Remodelling a nanobody surface against the helices of a phasin

A helical protein surface offers a binder no deep pocket to fill. What it offers instead is a shallow mosaic in which aromatic rings lie among acidic and basic side chains, so a binder must cover the greasy patches and answer the charges around them. This case study follows a nanobody (VHH) against such a surface on the phasin protein of Insolitispirillum peregrinum; phasins are best known as proteins that coat the polyester storage granules of bacteria. Every structure and every binding effect described here was computed from models, and none was measured.

The target sequence, which may be one domain of the protein: MSDIDLQDLSKAELIALIQRNIPFFRPTHLLEVRINTLERKATAAFDAYVCASKRSRDAAQPLQQAWAAFRSEGSPAALETATKKQLEWDTAHTEANKHYAQYTRLENAAHQLRTKLLTL
The starting nanobody: QVQLQESGGGLVQAGGSLRLSCAASGSTFGINFMGWYRQAPGKQRELVAHSIDDDILYYADSVKGRFTISRDNAKNTVYLQMNSLKPEDTAVYYCNAIQRLSSGYYRRYWGQGTQVTVSS

The predicted pose of the binder on its target:
């Protein structure tokens, strides 16, 4: 193994070398790779969901304050500020919902494949 | 491994209240999210409420103002206070938890469910 430069091997030779070093090749390897890919993507979607949820939470009090200022002042400047803060909250909220839906889809797909793997 | 156990379901008249509890046991470090889903007969499971990191709360539109989610981190327990119950709230309620593993991946867990029946 240490005498071989893996970059010099063909794809078939690399596959054969891996198989020789894993003496009990399982027919489920492609399923395992797909599960790992789905789980990695689900992790990224969940991290994005948490990030967007924190932005939405952080936008809530400035939004409330901006609308309170508009109700008190009634000025065009106060309305513009409140409208901008509303858009910021709406954007973060929509992004969070999108990411949670994506996370749910990926996790369900991974779960279905993991269940199938356990039956093999 | 994390096990979730729901309790507090039952039969209640419309307008009444119930409090659901879900206790997490086992290797509970890293649980970021706890929440509640429900499933009525013949319908898909739907998200009711969840919390992220003890301070980011989400409620489905159908339950806002009537349901309150809370956590007791010392007991690894999440609660769902359900007030002003309607027959439409009749379902099996499932606890859900999401744990961030040391590997950086997330693992999702489900309880076995507790029945809530709201009679008119």
């Amino acid at each position: 193994m240490s005498d071989i430069d893996l970059q010099d091997l063909s794809k078939a030779e690399l596959i054969a070398l891996i198989q020789r070093n894993i003496p009990f090749f399982r027919p489920t390897h492609l399923l395992e790779v797909r599960i790992n890919t789905l789980e990695r993507k689900a992790t990224a979607a969940f991290d994005a969901y948490v990030c967007a949820s924190k932005r939405s939470r952080d936008a809530a009090q400035p939004l409330q304050q901006a609308w309170a200022a508009f109700r008190s002042e009634g000025s065009p400047a106060a309305l513009e500020t409140a409208t901008k803060k509303q858009l910021e909250w709406d954007t973060a909220h929509t992004e969070a919902n999108k990411h949670y839906a994506q996370y749910t889809r990926l996790e369900n797909a991974a779960h279905q494949l993991r269940t199938k793997l356990l039956t093999l | 491994q994390v096990q979730l156990q729901e309790s507090g379901g039952g039969l209640v008249q419309a307008g009444g209240s119930l409090r659901l509890s879900c206790a997490a046991s086992g290797s509970t470090f890293g649980i970021n999210f706890m929440g509640w889903y429900r499933q009525a007969p013949g319908k898909q499971r739907e998200l009711v409420a969840h919390s992220i990191d003890d301070d980011i709360l989400y409620y489905a539109d159908s339950v806002k103002g009537r349901f309150t989610i809370s956590r007791d981190n010392a007991k690894n327990t999440v609660y769902l206070q359900m007030n002003s119950l309607k027959p439409e709230d009749t379902a099996v309620y499932y606890c859900n938890a999401i744990q961030r593993l040391s590997s950086g991946y997330y693992r999702r867990y489900w309880g076995q469910g507790t029945q809530v029946t709201v009679s008119s």

Residues are numbered sequentially along each chain as shown. On the target, the site includes the aromatic residues Phe46, Tyr49, Tyr100 and Tyr103, the acids Glu39, Asp47 and Glu107, and the bases Lys54, Arg57 and Arg114. In the starting model, the binder's Ile98 and Phe33 covered Phe46, its Arg100 paired with Asp47, its Asp55 paired with Arg57, and its Arg108 lay against Glu107 and hydrogen-bonded to Asn108. Each candidate below was built on the running best, which at first was the starting nanobody.

The first candidate carried Phe33→Leu, in CDR1 of the binder. Basically, this replacement was predicted to push binding upward, and by a large margin. Phe33 had rested on the target's Phe46, and Leu33 did the same with a smaller, still nonpolar side chain. Elsewhere, the binder's Arg107 gained a salt bridge with target Glu39, and Tyr105 and Tyr106 gained contacts with Glu39 and Tyr103. The smaller side chain may have let CDR3 settle closer, though that is an inference. Leu33 was carried forward.

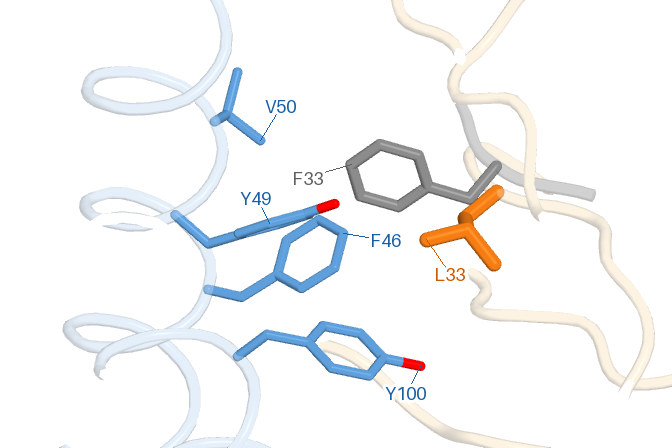
Phe33→Leu in close-up, with the old side chain in gray, the new one in orange and target residues Phe46, Tyr49, Val50 and Tyr100 in blue. Here and below, any dashes link polar atoms that lie close in one sampled model; the text goes by what most predictions agree on, which may be fewer bonds.

Next came Asn32→Glu, the neighbouring position in CDR1. Introduced into the binder, Glu32 gave a predicted affinity that was severely compromised. Asn32 had made only slight contact with target Phe46, and with Glu32 the modelling no longer settled on a trustworthy placement. A likely reason is that the new negative charge sat poorly on a site already holding the acids Asp47 and Glu39. The running best stood.

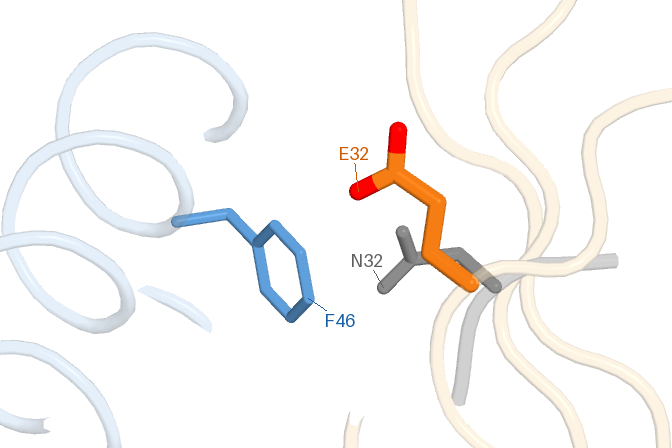
Asn32→Glu in close-up, with target residue Phe46.

The third candidate carried Arg108→Thr, in CDR3. With Thr108 introduced, the predicted affinity of the binder for the target fell steeply. Arg108 had lain against target Thr104 and Glu107 and hydrogen-bonded to Asn108. Thr108 appeared in a different binding pose, touching Pro23 and hydrogen-bonding to the backbone of Ile22. Threonine is polar but short and uncharged, so it probably could not replace arginine beside Glu107. It was not kept.

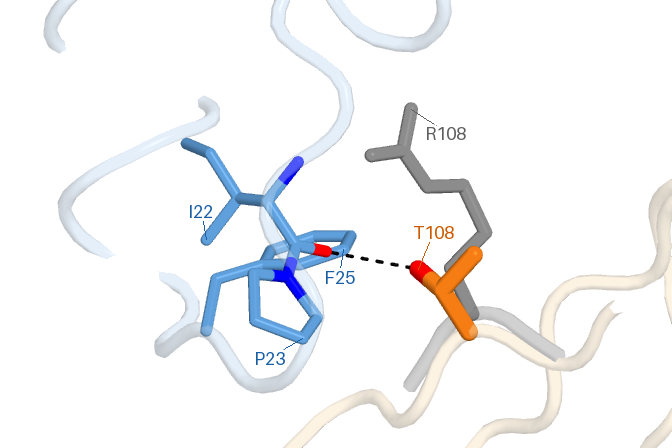
Arg108→Thr in close-up, with the earlier binder superposed and target residues Ile22, Pro23 and Phe25.

Arg107→Lys, one position earlier in CDR3, followed. Binding to the target under this replacement was predicted to be impaired. Arg107 had formed a salt bridge with target Glu39 and lain along Arg114, despite the like charge there. Lys107 touched Phe24 instead, the pose shifted, and the binder's Tyr105 lost its contact with Arg40. Since lysine keeps the positive charge, charge alone evidently did not preserve the arrangement. The running best kept Arg107.

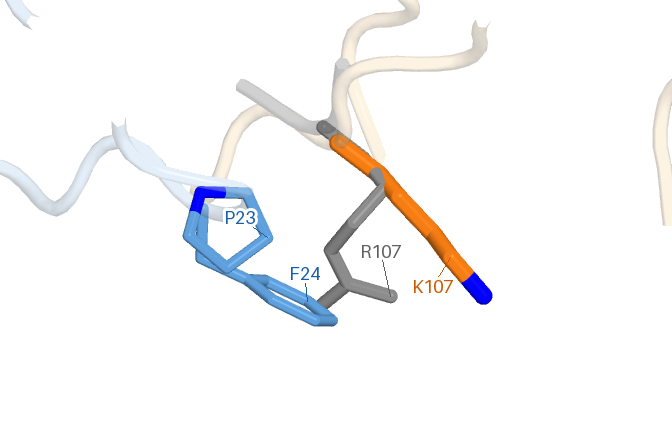
Arg107→Lys in close-up, with the earlier binder superposed and target residues Pro23 and Phe24.

The next candidate carried Gly104→Asp, also in CDR3. Introducing Asp104 was predicted to lower binding to the target. Gly104 had only grazed target Thr43, whereas Asp104 lay against Pro27 in a different pose. Glycine has no side chain, so the added bulk and charge may have been hard to accommodate in the original arrangement. Gly104 stayed.

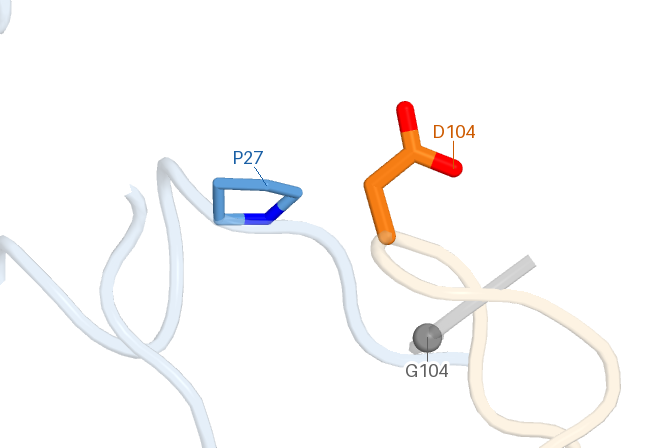
Gly104→Asp in close-up, with the earlier binder superposed and target residue Pro27.

Position 108 was then revisited with Arg108→Met. Basically, this replacement was predicted to push binding sharply downward. The contacts with target Thr104, Glu107 and Asn108 gave way to contacts with Ile18, Asn21 and Pro23, again in a different pose. Methionine is long but uncharged, which suggests that reach without charge was not enough here. The running best was unchanged.

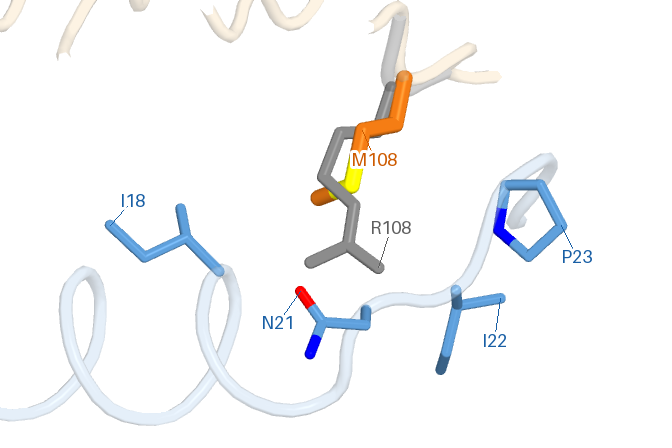
Arg108→Met in close-up, with the earlier binder superposed and target residues Ile18, Asn21, Ile22 and Pro23.

Arg108→Val tested a shorter nonpolar side chain at the same place. Introduced into the binder, Val108 gave a predicted affinity that was again severely compromised. No dependable pose emerged, so there were no new contacts to weigh against the lost ones. Valine offers neither charge nor hydrogen-bonding capacity to Glu107 and Asn108, a plausible cause of the loss. Arg108 remained.

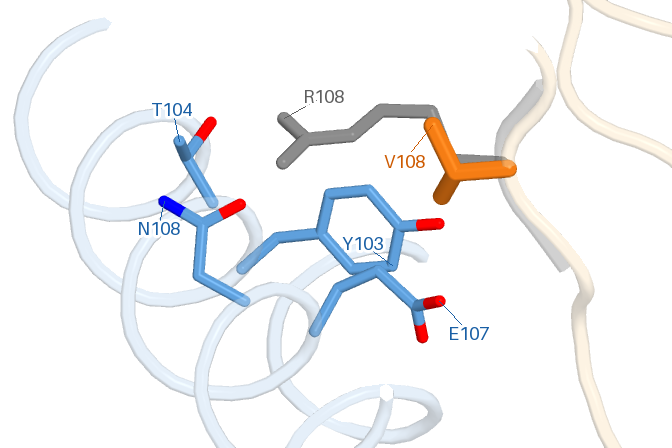
Arg108→Val in close-up, laid onto the earlier pose, with target residues Tyr103, Thr104, Glu107 and Asn108.

Arg107→Asp came next, reversing the charge at that position. With Asp107 introduced, the predicted affinity of the binder for the target fell by a large margin, further than with lysine. The salt bridge to target Glu39 could not survive the reversal, and the model gave no reliable pose. Repulsion between two acids is the simplest inference. Arg107 was retained.

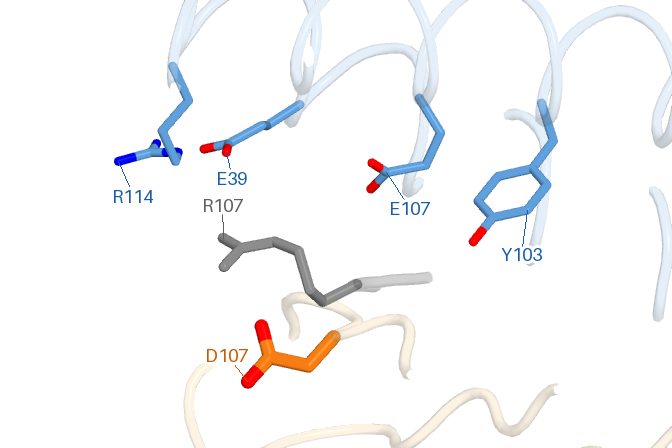
Arg107→Asp in close-up, with target residues Glu39, Tyr103, Glu107 and Arg114.

The following candidate carried Tyr106→Pro, in CDR3. Binding to the target under this replacement was predicted to be improved. Tyr106 had covered target Thr43, Phe46 and Tyr103 and hydrogen-bonded to Asp47. Pro106 covered the same three residues, gave up the bond to Asp47 and gained one from its backbone to Tyr103. The binder's Arg100 also came to rest on Phe46, while Arg107 lost its salt bridge with Glu39. Compact nonpolar cover seems to have sufficed at this spot. Pro106 joined Leu33 in the running best.

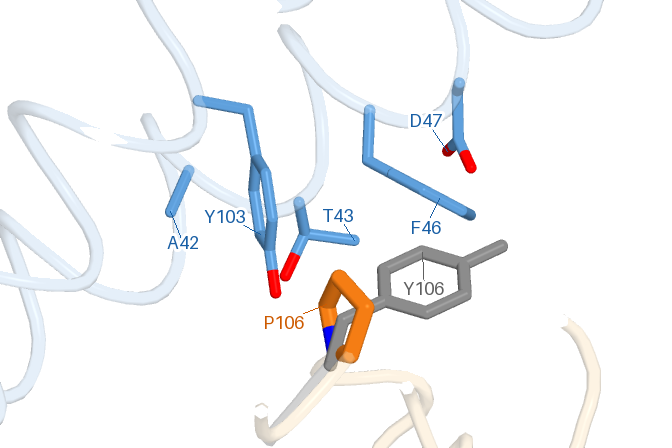
Tyr106→Pro in close-up, with target residues Ala42, Thr43, Phe46, Asp47 and Tyr103.

On this new background, Arg108→Trp was modelled. Introducing Trp108 was predicted to lower binding to the target greatly. Arg108 now formed a salt bridge with target Glu107 as well as its hydrogen bond to Asn108, and with tryptophan no credible pose was found. A large aromatic surface apparently could not stand in for the positive charge. Arg108 stayed.

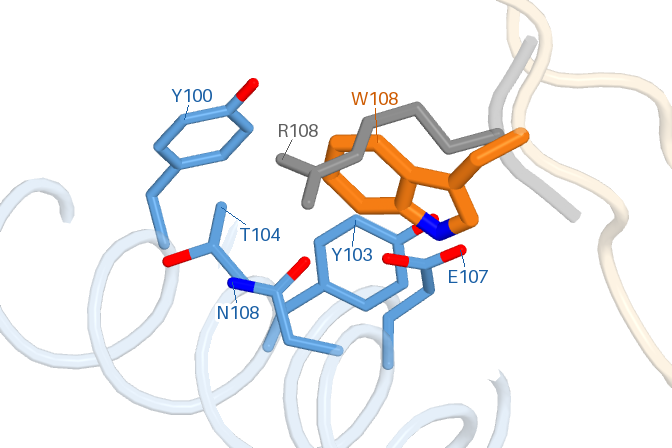
Arg108→Trp in close-up, laid onto the earlier pose, with target residues Tyr100, Tyr103, Thr104, Glu107 and Asn108.

Attention moved to CDR2 with Ile56→Leu. Basically, this replacement was predicted to push binding nowhere. Ile56 had rested on target Ser53 and Lys54; Leu56 kept both and added Arg57, while Arg108 exchanged its hydrogen bond to Asn108 for bonds to Tyr100 and Thr104. The two side chains are equal in size and both nonpolar, which fits the flat result. With no gain, Ile56 was kept.

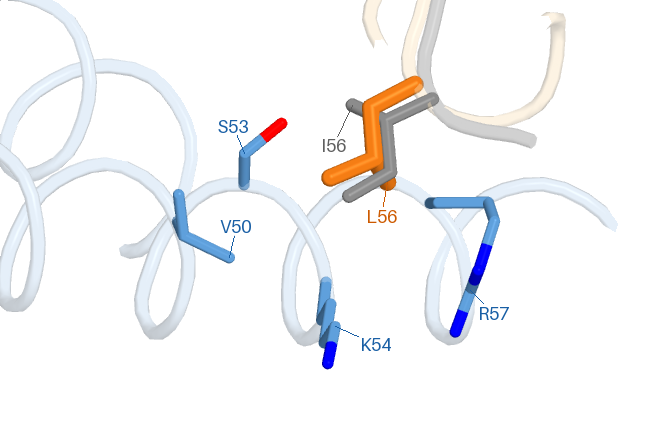
Ile56→Leu in close-up, with target residues Val50, Ser53, Lys54 and Arg57.

Ile52→Leu made the same exchange elsewhere in CDR2. Introduced into the binder, Leu52 gave a predicted affinity that was essentially conserved. Ile52 had lain on target Tyr49, and Leu52 held that contact and added Val50. Leu33 moved from Phe46 to Tyr49, so small rearrangements seem to have balanced out. The running best did not change.

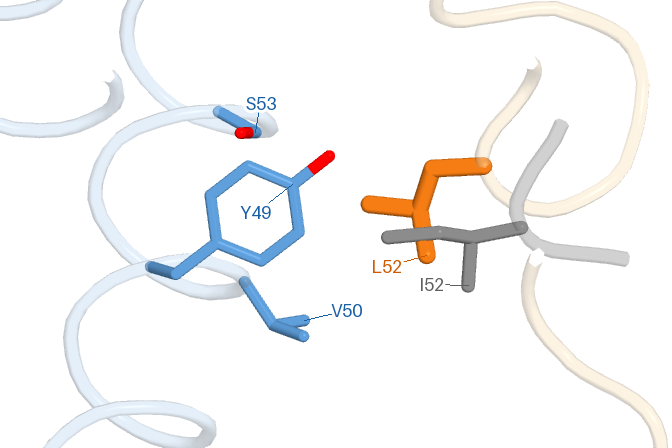
Ile52→Leu in close-up, with target residues Tyr49, Val50 and Ser53.

Arg108→Tyr returned to CDR3. With Tyr108 introduced, the predicted affinity of the binder for the target fell heavily. Tyrosine can hydrogen-bond and is aromatic, but it carries no positive charge for target Glu107, and no convincing pose was obtained. Arg108 was again retained.

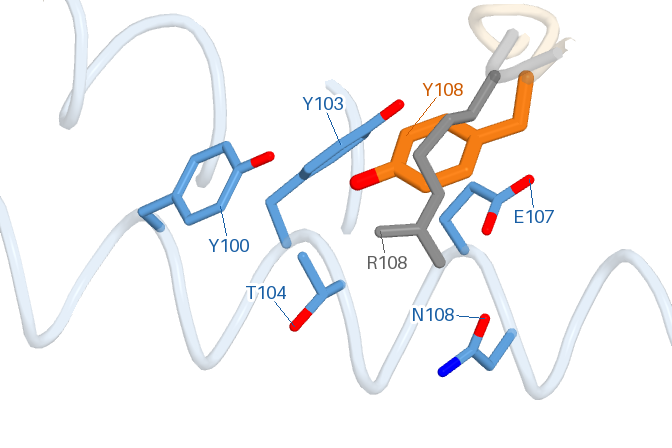
Arg108→Tyr in close-up, laid onto the earlier pose, with target residues Tyr100, Tyr103, Thr104, Glu107 and Asn108.

Ile52→Thr then put a smaller, more polar side chain in CDR2. Binding to the target under this replacement was predicted to be preserved, with no clear change. Thr52 still touched target Tyr49. The salt bridge between the binder's Asp55 and target Arg57 disappeared, while Tyr58 gained Asn97 and Ile98 gained Tyr100. Those gains may have offset the loss. Ile52 stayed in the running best.

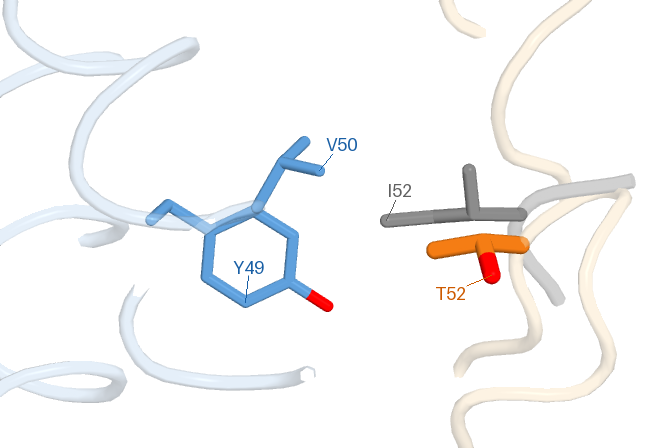
Ile52→Thr in close-up, with target residues Tyr49 and Val50.

Tyr105→Arg, in CDR3, was next. Introducing Arg105 was predicted to lower binding to the target by a wide margin. Tyr105 had rested on target Glu39; Arg105 kept that contact and formed salt bridges with Glu39 and Glu107, though it also sat near the like-charged Arg114. On contacts alone this looks favourable, so they do not explain the size of the loss. Tyr105 remained.

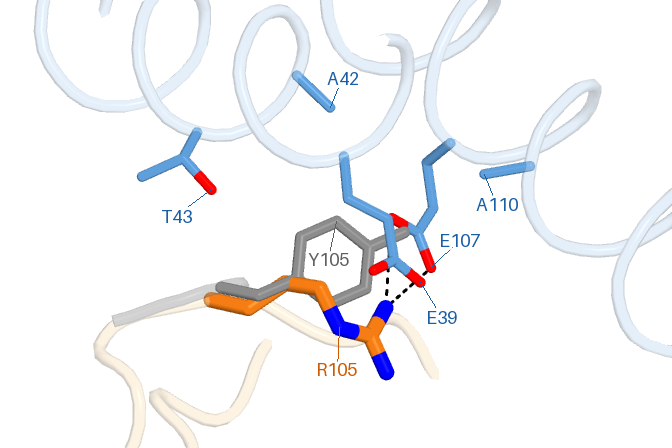
Tyr105→Arg in close-up, with target residues Glu39, Ala42, Thr43, Glu107 and Ala110.

The last candidate carried Tyr105→Gln. Basically, this replacement too was predicted to push binding far downward. Gln105 still touched target Glu39 and even gained a hydrogen bond to it. Like arginine, glutamine lacks an aromatic ring, which may be what mattered, but the contacts do not show why. The running best stood.

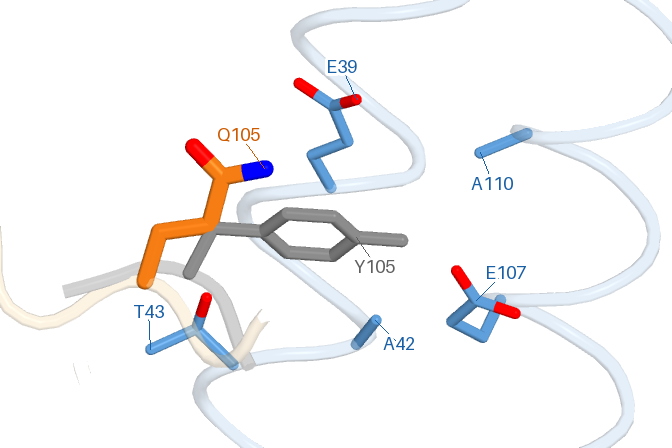
Tyr105→Gln in close-up, with target residues Glu39, Ala42, Thr43, Glu107 and Ala110.

The overall best was therefore the nanobody carrying Phe33→Leu and Tyr106→Pro, predicted to bind far better than the starting design.

The final nanobody: QVQLQESGGGLVQAGGSLRLSCAASGSTFGINLMGWYRQAPGKQRELVAHSIDDDILYYADSVKGRFTISRDNAKNTVYLQMNSLKPEDTAVYYCNAIQRLSSGYPRRYWGQGTQVTVSS

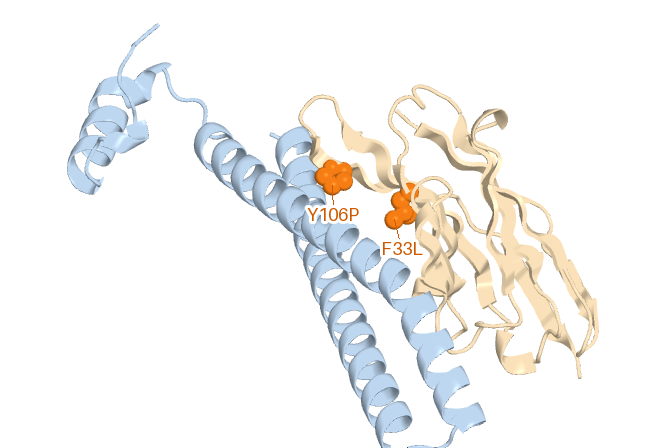
The whole final complex, with the target in pale blue, the binder in pale orange and the side chains that differ from the start as orange spheres.

Taken together, the predictions favor a binder that covers target Phe46 with compact nonpolar side chains, as Leu33, Pro106 and Ile98 do, though Ile98 was never varied. They most clearly favor arginine at 108, beside Glu107 and Asn108: short, long, polar, nonpolar and aromatic uncharged substitutes all lost heavily. Tyrosine is favored at 105, where neither a charged nor a polar substitute served, even with contacts to Glu39 intact. At 107 arginine outranked lysine and aspartate, but its salt bridge with Glu39 was absent from the final model, so that bond was not essential. In CDR2, positions 52 and 56 need only modest side chains against Tyr49, Ser53 and Lys54; leucine was tolerated at both and threonine at 52. Arg100 pairs with Asp47 and Asp55 with Arg57, but neither binder residue was tested directly. What the predictions advise against is acid at 32, 104 or 107, and any loss of positive charge at 108. The lessons at 32 and 104 rest on one replacement each and deserve the most caution.